Varying a minibinder against 7,8-dihydroneopterin aldolase

Our target was bacterial 7,8-dihydroneopterin aldolase, an enzyme of folate biosynthesis. The site was a mostly helical surface, where charged side chains lay among small hydrophobic ones and a tyrosine. An 80-residue minibinder faced it with five β-strands.

The target sequence was: MVGQIERDTDRIYIRDLLVQGIIGVNDDERDTAQDILVNVALEVDARRAGASDEIHDAVDYGAVARELVAYTRGARHLLVEKLATELARLCLGHRGVSRATVRVEKPQALSLARSAGVEITRTRDDFPTAGAEDDRACKPRGD

The starting binder was: GKLKSLEVRFYPQEENDVYVINLEFDDGFAVSFVIIKPKGEPFADNGRVAVEKEEKGIITSEEITFKEFLELLKEYLKNA

Here is the predicted structure of the unmutated complex.
């Protein structure tokens, strides 16, 4: 059946977070920071905040942005796919975020291209337990 | 400023345990810590801590040691 519900979803954008961090599989990438460009779109229900004008009814995109930058700076993943996945997980840890689209780019990856990177979309169902301690822990067999 | 809120979130990964600590103050200062600690190891300087601070629209970001994180957290909590 056609999923018309998707076209009623409001979005919050955080655009062009430029972070210096470690990413990539090459030896010269493992100890030298490079530009990492992060973009996210967060699917939310903005109707309550839009009606109330109360800050506690809105997703705190400032906190989201700080977390994305801090994680990207501190993480030292090999693959942009892994970084994007973990950034999506962080986004989905915020109350009210139902879906996260995350794009991670390496502007210096290809001399003849503006960038190379990945864009993924995730929901809470893509993570068995997002942020919870009890049943949210990755199982010992992880897979 | 005085501490208005503290939020801690935990994200277990296969190789690491990730902790997010958000502090917000009544004067608009905010700080986020992200701790990336290898699983099965104690909290020590072998983990990574990144901190993002925001004050009056100015954002500073740096990587610090776990010992530095504890010292900063202790300082921020003195006035809670």
């Amino acid at each position: 059946m056609v999923g018309q519900i998707e076209r009623d979803t409001d979005r919050i954008y955080i655009r062009d977070l430029l972070v210096q961090g470690i990413i990539g599989v090459n030896d010269d990438e493992r100890d030298t920071a490079q530009d990492i460009l992060v973009n996210v779109a967060l699917e939310v229900d903005a109707r309550r905040a839009g009606a109330s004008d109360e800050i506690h009814d809105a997703v705190d995109y400032g906190a989201v942005a700080r977390e994305l930058v801090a994680y990207t700076r501190g993480a030292r993943h090999l693959l942009v796919e892994k970084l994007a996945t973990e950034l999506a997980r962080l986004c989905l840890g915020h109350r009210g975020v139902s879906r996260a689209t995350v794009r991670v780019e390496k502007p210096q990856a290809l001399s003849l291209a503006r960038s190379a990177g990945v864009e993924i979309t995730r929901t809470r169902d893509d993570f068995p337990t997002a942020g919870a301690e009890d049943d949210r822990a990755c199982k010992p067999r992880g897979d | 400023g005085k501490l208005k809120s503290l939020e801690v979130r935990f994200y277990p990964q296969e190789e690491n345990d990730v902790y997010v600590i958000n502090l917000e103050f009544d004067d608009g200062f905010a700080v986020s810590f992200v701790i990336i600690k290898p699983k099965g190891e104690p909290f020590a300087d072998n983990g990574r801590v990144a901190v993002e601070k925001e004050e009056k629209g100015i954002i500073t970001s740096e990587e610090i040691t776990f010992k530095e994180f504890l010292e900063l957290l202790k300082e921020y909590l003195k006035n809670a």

Nothing here was measured at the bench; the structures and the outcomes were all computed. At each step a script made one mutation in the best design so far, and only improvements were carried forward.

Step 1. In silico, A30→R, on the binder's third strand, lowered affinity for the target. The alanine had only grazed target R66, and with arginine there was no reliable model of the complex. Putting one positive charge beside another may have been the trouble.

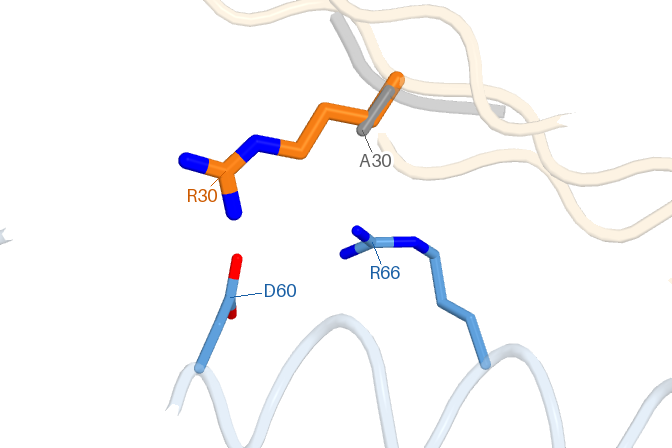
Binder A30→R near target D60 and R66, with the old side chain in gray, the new one in orange and target residues in blue. Dashes in these pictures mark polar contacts in a single prediction; some don't hold up in repeat predictions, and the text doesn't count them.

Step 2. S32→T, on the same strand, probably made a better binder, according to the prediction, and was kept. Serine had rested against target R66 and hydrogen-bonded to it. Threonine did both and also reached target E67, so its extra methyl group presumably added packing without sacrificing the hydroxyl.

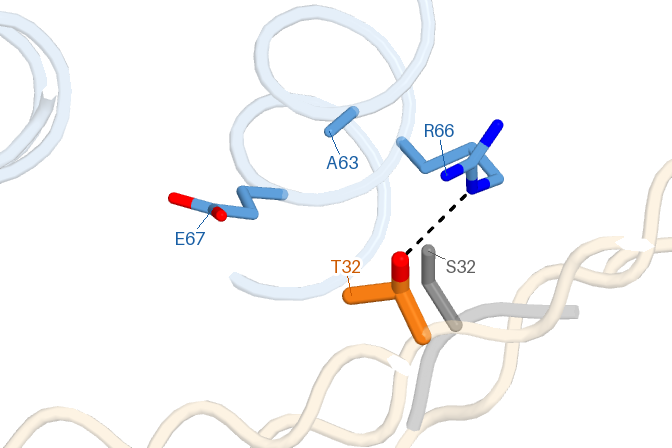
Binder S32→T with target A63, R66 and E67.

Step 3. With N22→D, on the second strand, predicted binding deteriorated sharply versus the best design so far. Asparagine had hydrogen-bonded to target E67, and the mutant could not be placed with confidence. Aspartate has nearly the same shape, so the likely cause was trading a hydrogen-bond donor for a negative charge facing a glutamate.

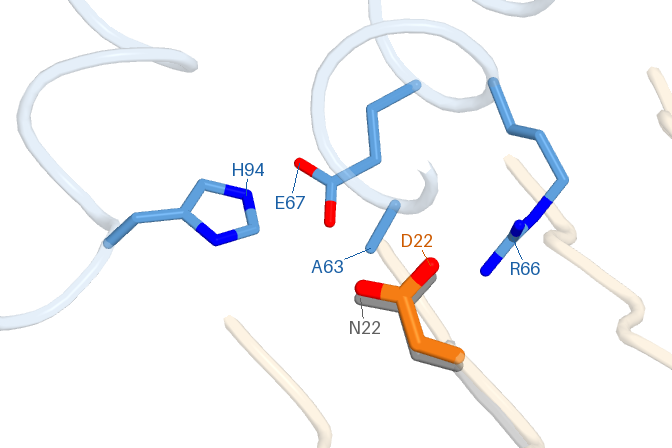
Binder N22→D with target A63, R66, E67 and H94.

Step 4. Under V18→Y, also on the second strand, computed affinity went far down. Valine had sat against the ring of target Y71. No trustworthy arrangement emerged for the mutant, so we could only infer that tyrosine was too large for the space.

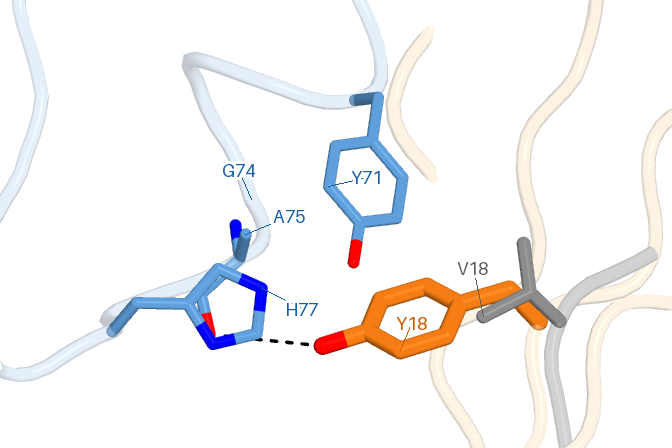
Binder V18→Y near target Y71, G74, A75 and H77.

Step 5. R9→N, on the first strand, was predicted to lower affinity greatly. Arginine had formed a salt bridge with target E67, hydrogen-bonded to target H94 and lain against target G93 and H94. The mutant's placement was uncertain, but a short, neutral asparagine plausibly lacked both the reach and the charge for that job.

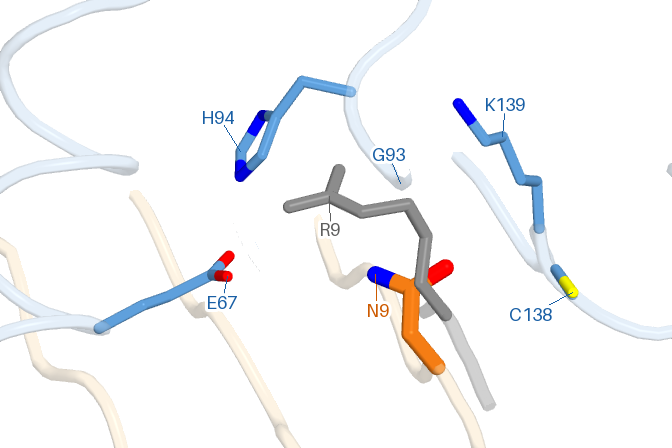
Binder R9→N near target E67, G93 and H94.

Step 6. P12→Y, at the end of the first strand, was modelled as a probably worse binder. Proline had made no lasting contact, whereas tyrosine met target G131. Next door, however, binder Y11 lost its hydrogen bond to the backbone of target L90 and its contact with target G93. The rigid proline may have been holding that stretch in shape.

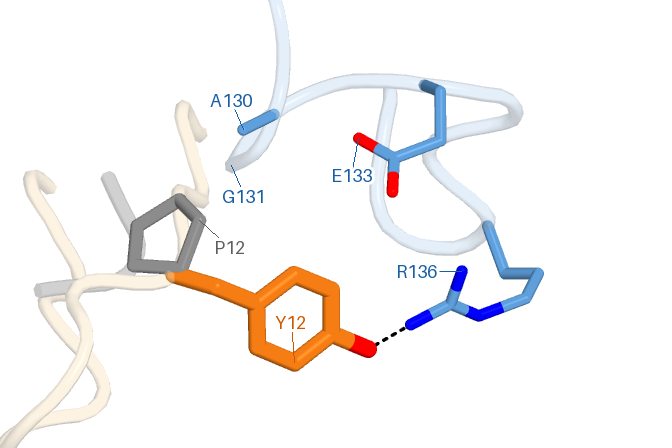
Binder P12→Y with target A130, G131, E133 and R136.

Step 7. With S61→Y, on the fifth strand, predicted binding fell far below that of the best design so far. Serine had nestled against target R73 and hydrogen-bonded to it. The mutant gave no dependable complex; perhaps the ring crowded the helix and carried the hydroxyl too far out to remake that bond.

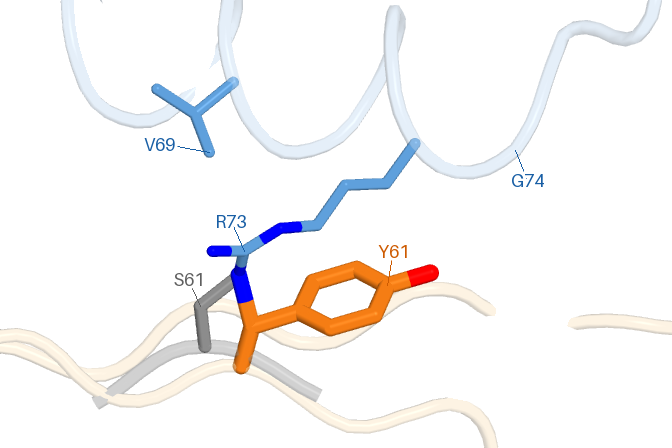
Binder S61→Y beside target V69, R73 and G74.

Step 8. Under Y11→E, on the first strand, computed affinity went up by a large margin, and the mutation was carried forward. Tyrosine had covered target R89, L90 and G93 and hydrogen-bonded to the L90 backbone, while glutamate merely brushed them. Binder R9 now bonded to that backbone instead, giving up its packing against target H94, and binder E7 came near the like-charged target E67. Room for binder R9, or a negative charge near target R89, might have helped, but the contacts did not explain so large a gain.

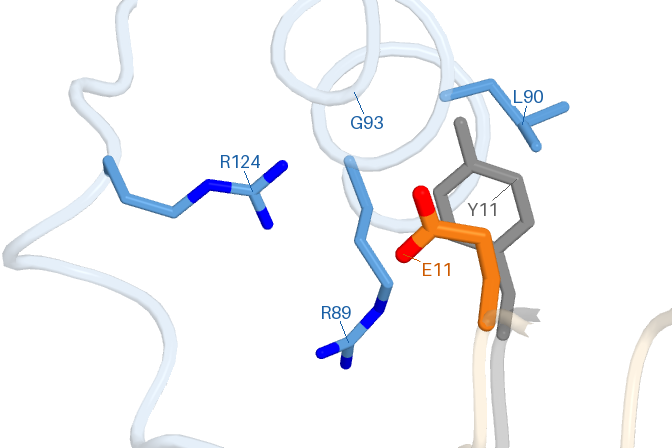
Binder Y11→E with target R89, L90, G93 and R124.

Step 9. In silico, E62→Q, on the fifth strand, lowered affinity. The glutamate had hydrogen-bonded through its backbone to target R73, which glutamine hardly reached. Binder E7 also moved away from target E67, apparently without compensating. The negative charge may have helped draw this strand toward the arginine.

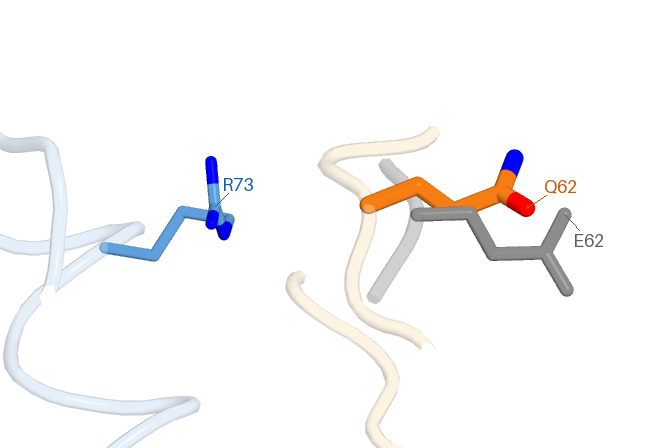
Binder E62→Q beside target R73.

Step 10. T32→A probably made a worse binder, by the model's estimate. Alanine still touched target R66 but lost the hydrogen bond to it and the contact with target E67. Binder A30 settled against R66, while binder E52 lost its contact with target A70 and its salt bridge to target R73. Taken with step 2, this suggested that threonine's hydroxyl and branched shape were both useful.

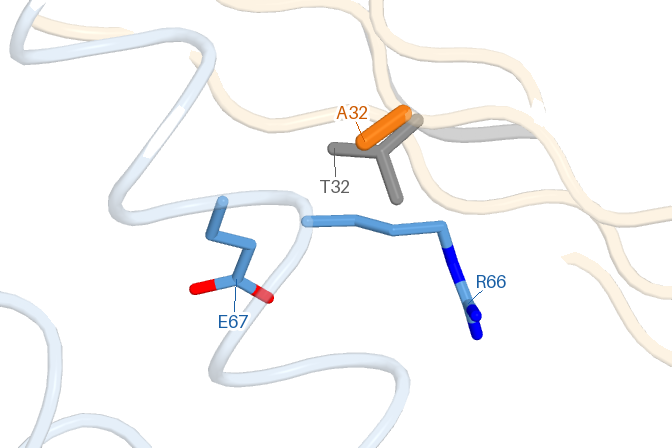
Binder T32→A with target R66 and E67.

Step 11. With Q13→H, in the loop after the first strand, predicted binding deteriorated. Glutamine had hydrogen-bonded to target Y71 and E86. Histidine touched both, kept a bond to E86 and added one to target R89, but no longer bonded to Y71. That particular bond, or glutamine's flexibility, may have mattered more than broader contact.

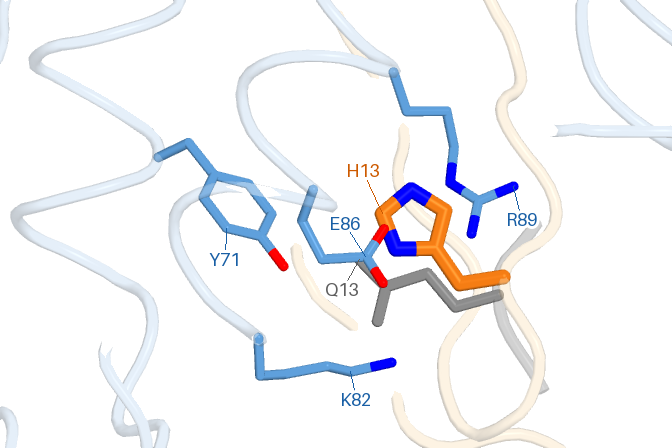
Binder Q13→H among target Y71, K82, E86 and R89.

Step 12. Under E52→A, on the fourth strand, modelled affinity went up, and we had a new best design so far. Alanine gave up a salt bridge to target R73 but stayed against target R66, V69 and A70. Binder A30 and E54 gained packing with target R66, and binder I59 with target V69. Meanwhile, binder E7 left target E67 and binder I36 left target G74. The smaller side chain seemed to let the sheet settle closer to the helix.

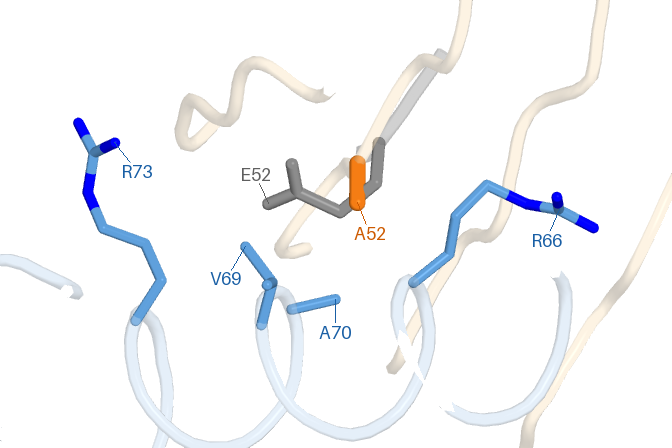
Binder E52→A facing target R66, V69, A70 and R73.

Step 13. A30→W came out with lower predicted affinity. Tryptophan leaned on target R66, as alanine by now did, but R66 lost its hydrogen bond with binder T32 and its contact with binder A52. Contacts also shifted around binder R9 and E11. The big ring probably nudged a well-placed target arginine away from its partners.

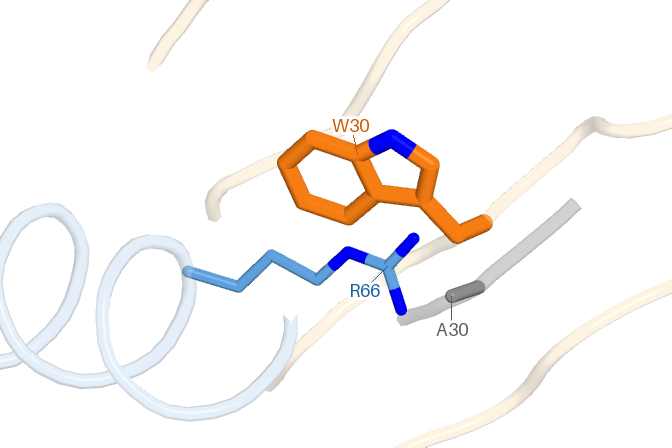
Binder A30→W beside target R66.

Step 14. V34→I, on the third strand, was computed to be a probably neutral change, so valine stayed. Isoleucine kept the contacts with target A70 and Y71 and added target E67, while binder I59 reached target R66. There appeared to be room for another carbon, but no reward for it.

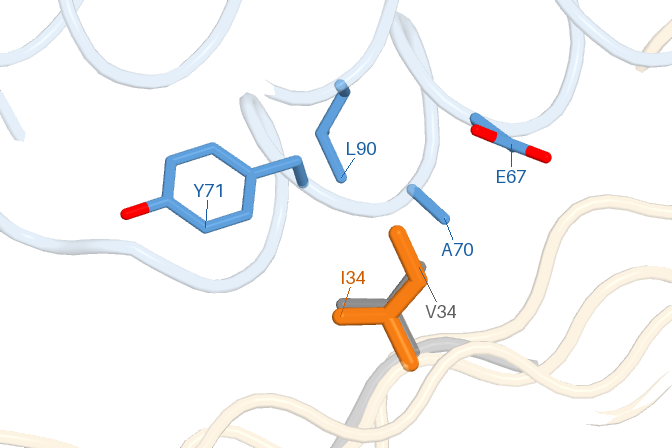
Binder V34→I with target E67, A70, Y71 and L90.

Step 15. With V34→Y, predicted binding deteriorated badly versus the best design so far. Tyrosine stayed on target Y71 but lost target A70. Farther off, binder Q13 let go of target E86, and binder R9 of target G93. Since isoleucine had been tolerated, the much larger ring may have wedged the surfaces apart.

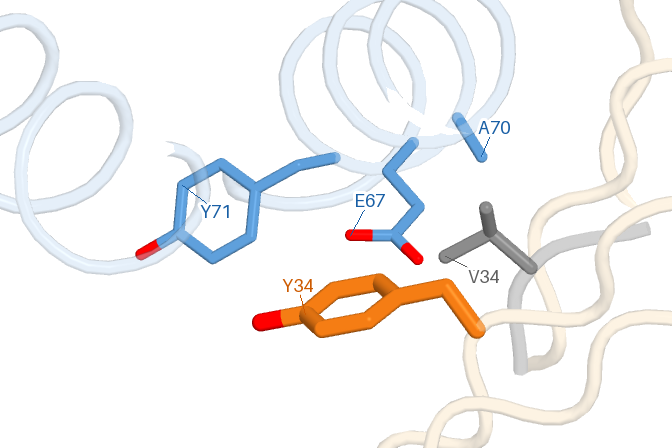
Binder V34→Y with target E67, A70 and Y71.

Step 16. Under R9→M, computed affinity went down. Arginine had supplied a salt bridge to target E67, a hydrogen bond to the backbone of target L90 and contact with target G93. Methionine only skimmed target E67 and K139, although binder A50 gained contact with target R73. With asparagine also disfavored, the charged, hydrogen-bonding tip looked important, and length alone insufficient.

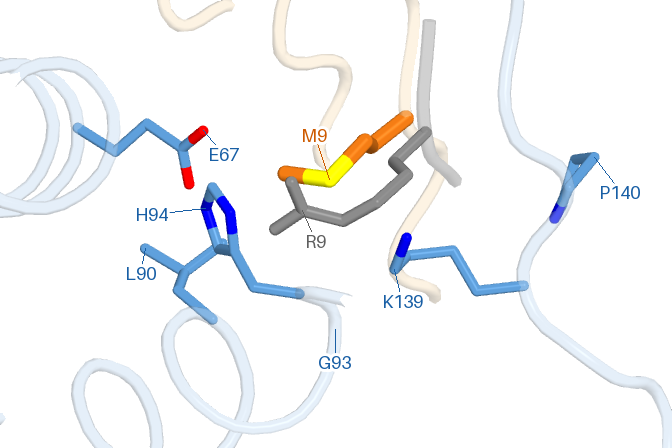
Binder R9→M near target E67, L90, G93 and K139.

Step 17. In silico, V31→Q, on the third strand, left affinity about the same and was not kept. Either side chain made only glancing contact with target R66, and binder R9 slipped off target G93 at no evident cost. Side chains alternate faces along a strand, so this one probably pointed largely away from the target.

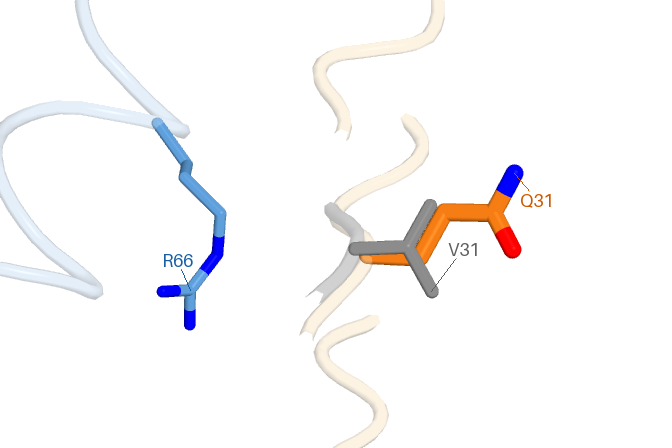
Binder V31→Q near target R66.

Step 18. V20→Y, on the second strand, was probably neutral for predicted binding, and valine remained. It had touched target E67, and tyrosine extended that contact to target Y71 and L90, while binder E11 came against target R89. The ring seemed to fit, but the contacts did not show why it brought no benefit.

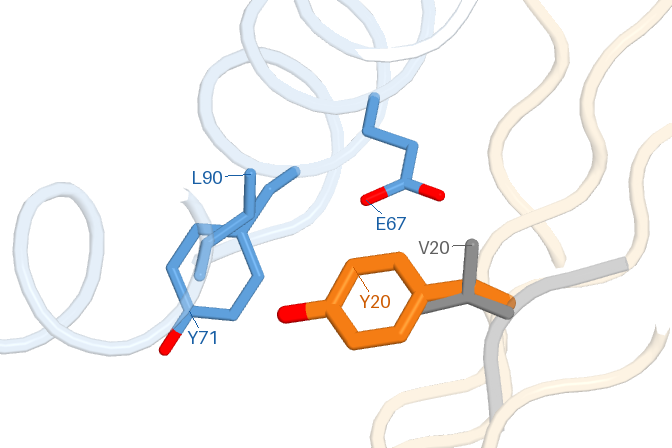
Binder V20→Y with target E67, Y71 and L90.

The best design overall carried S32→T, Y11→E and E52→A. It was predicted to bind far better than the start, with a confidently modelled interface.

Its sequence was: GKLKSLEVRFEPQEENDVYVINLEFDDGFAVTFVIIKPKGEPFADNGRVAVAKEEKGIITSEEITFKEFLELLKEYLKNA

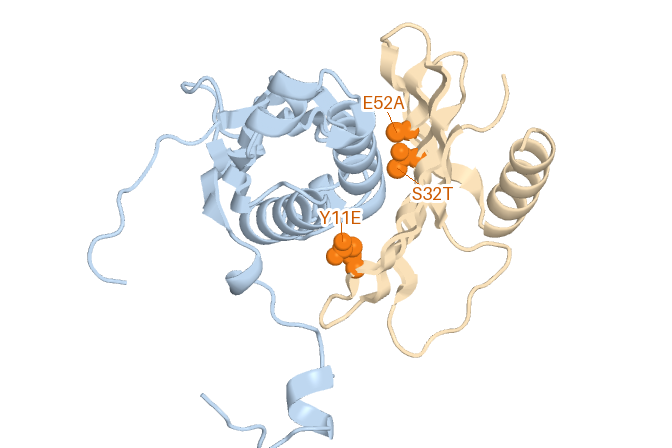
The whole final complex, with the target in pale blue, the binder in pale orange and the side chains that differ from the start as orange spheres.

So what did this target want from a binder? The predictions favored well-matched polar partners: arginine at binder position 9 and asparagine at 22 for target E67, threonine at 32 for target R66, and glutamine at 13 for target Y71 and E86. Near target R73, they preferred serine at binder position 61 and glutamate at 62. Against target V69, A70 and Y71, they favored compact hydrophobic side chains: alanine at binder position 52, valine at 18, and valine or isoleucine at 34. They also preferred glutamate to tyrosine at 11.

The things to avoid in the binder, by these predictions, were tyrosine at 12, 18, 34 or 61, a large side chain at 30, a negative charge at 22, and loss of the arginine at 9. Extra contacts alone did not ensure better predicted binding; what seemed to count was a side chain that fitted and let its neighbors reach their own partners.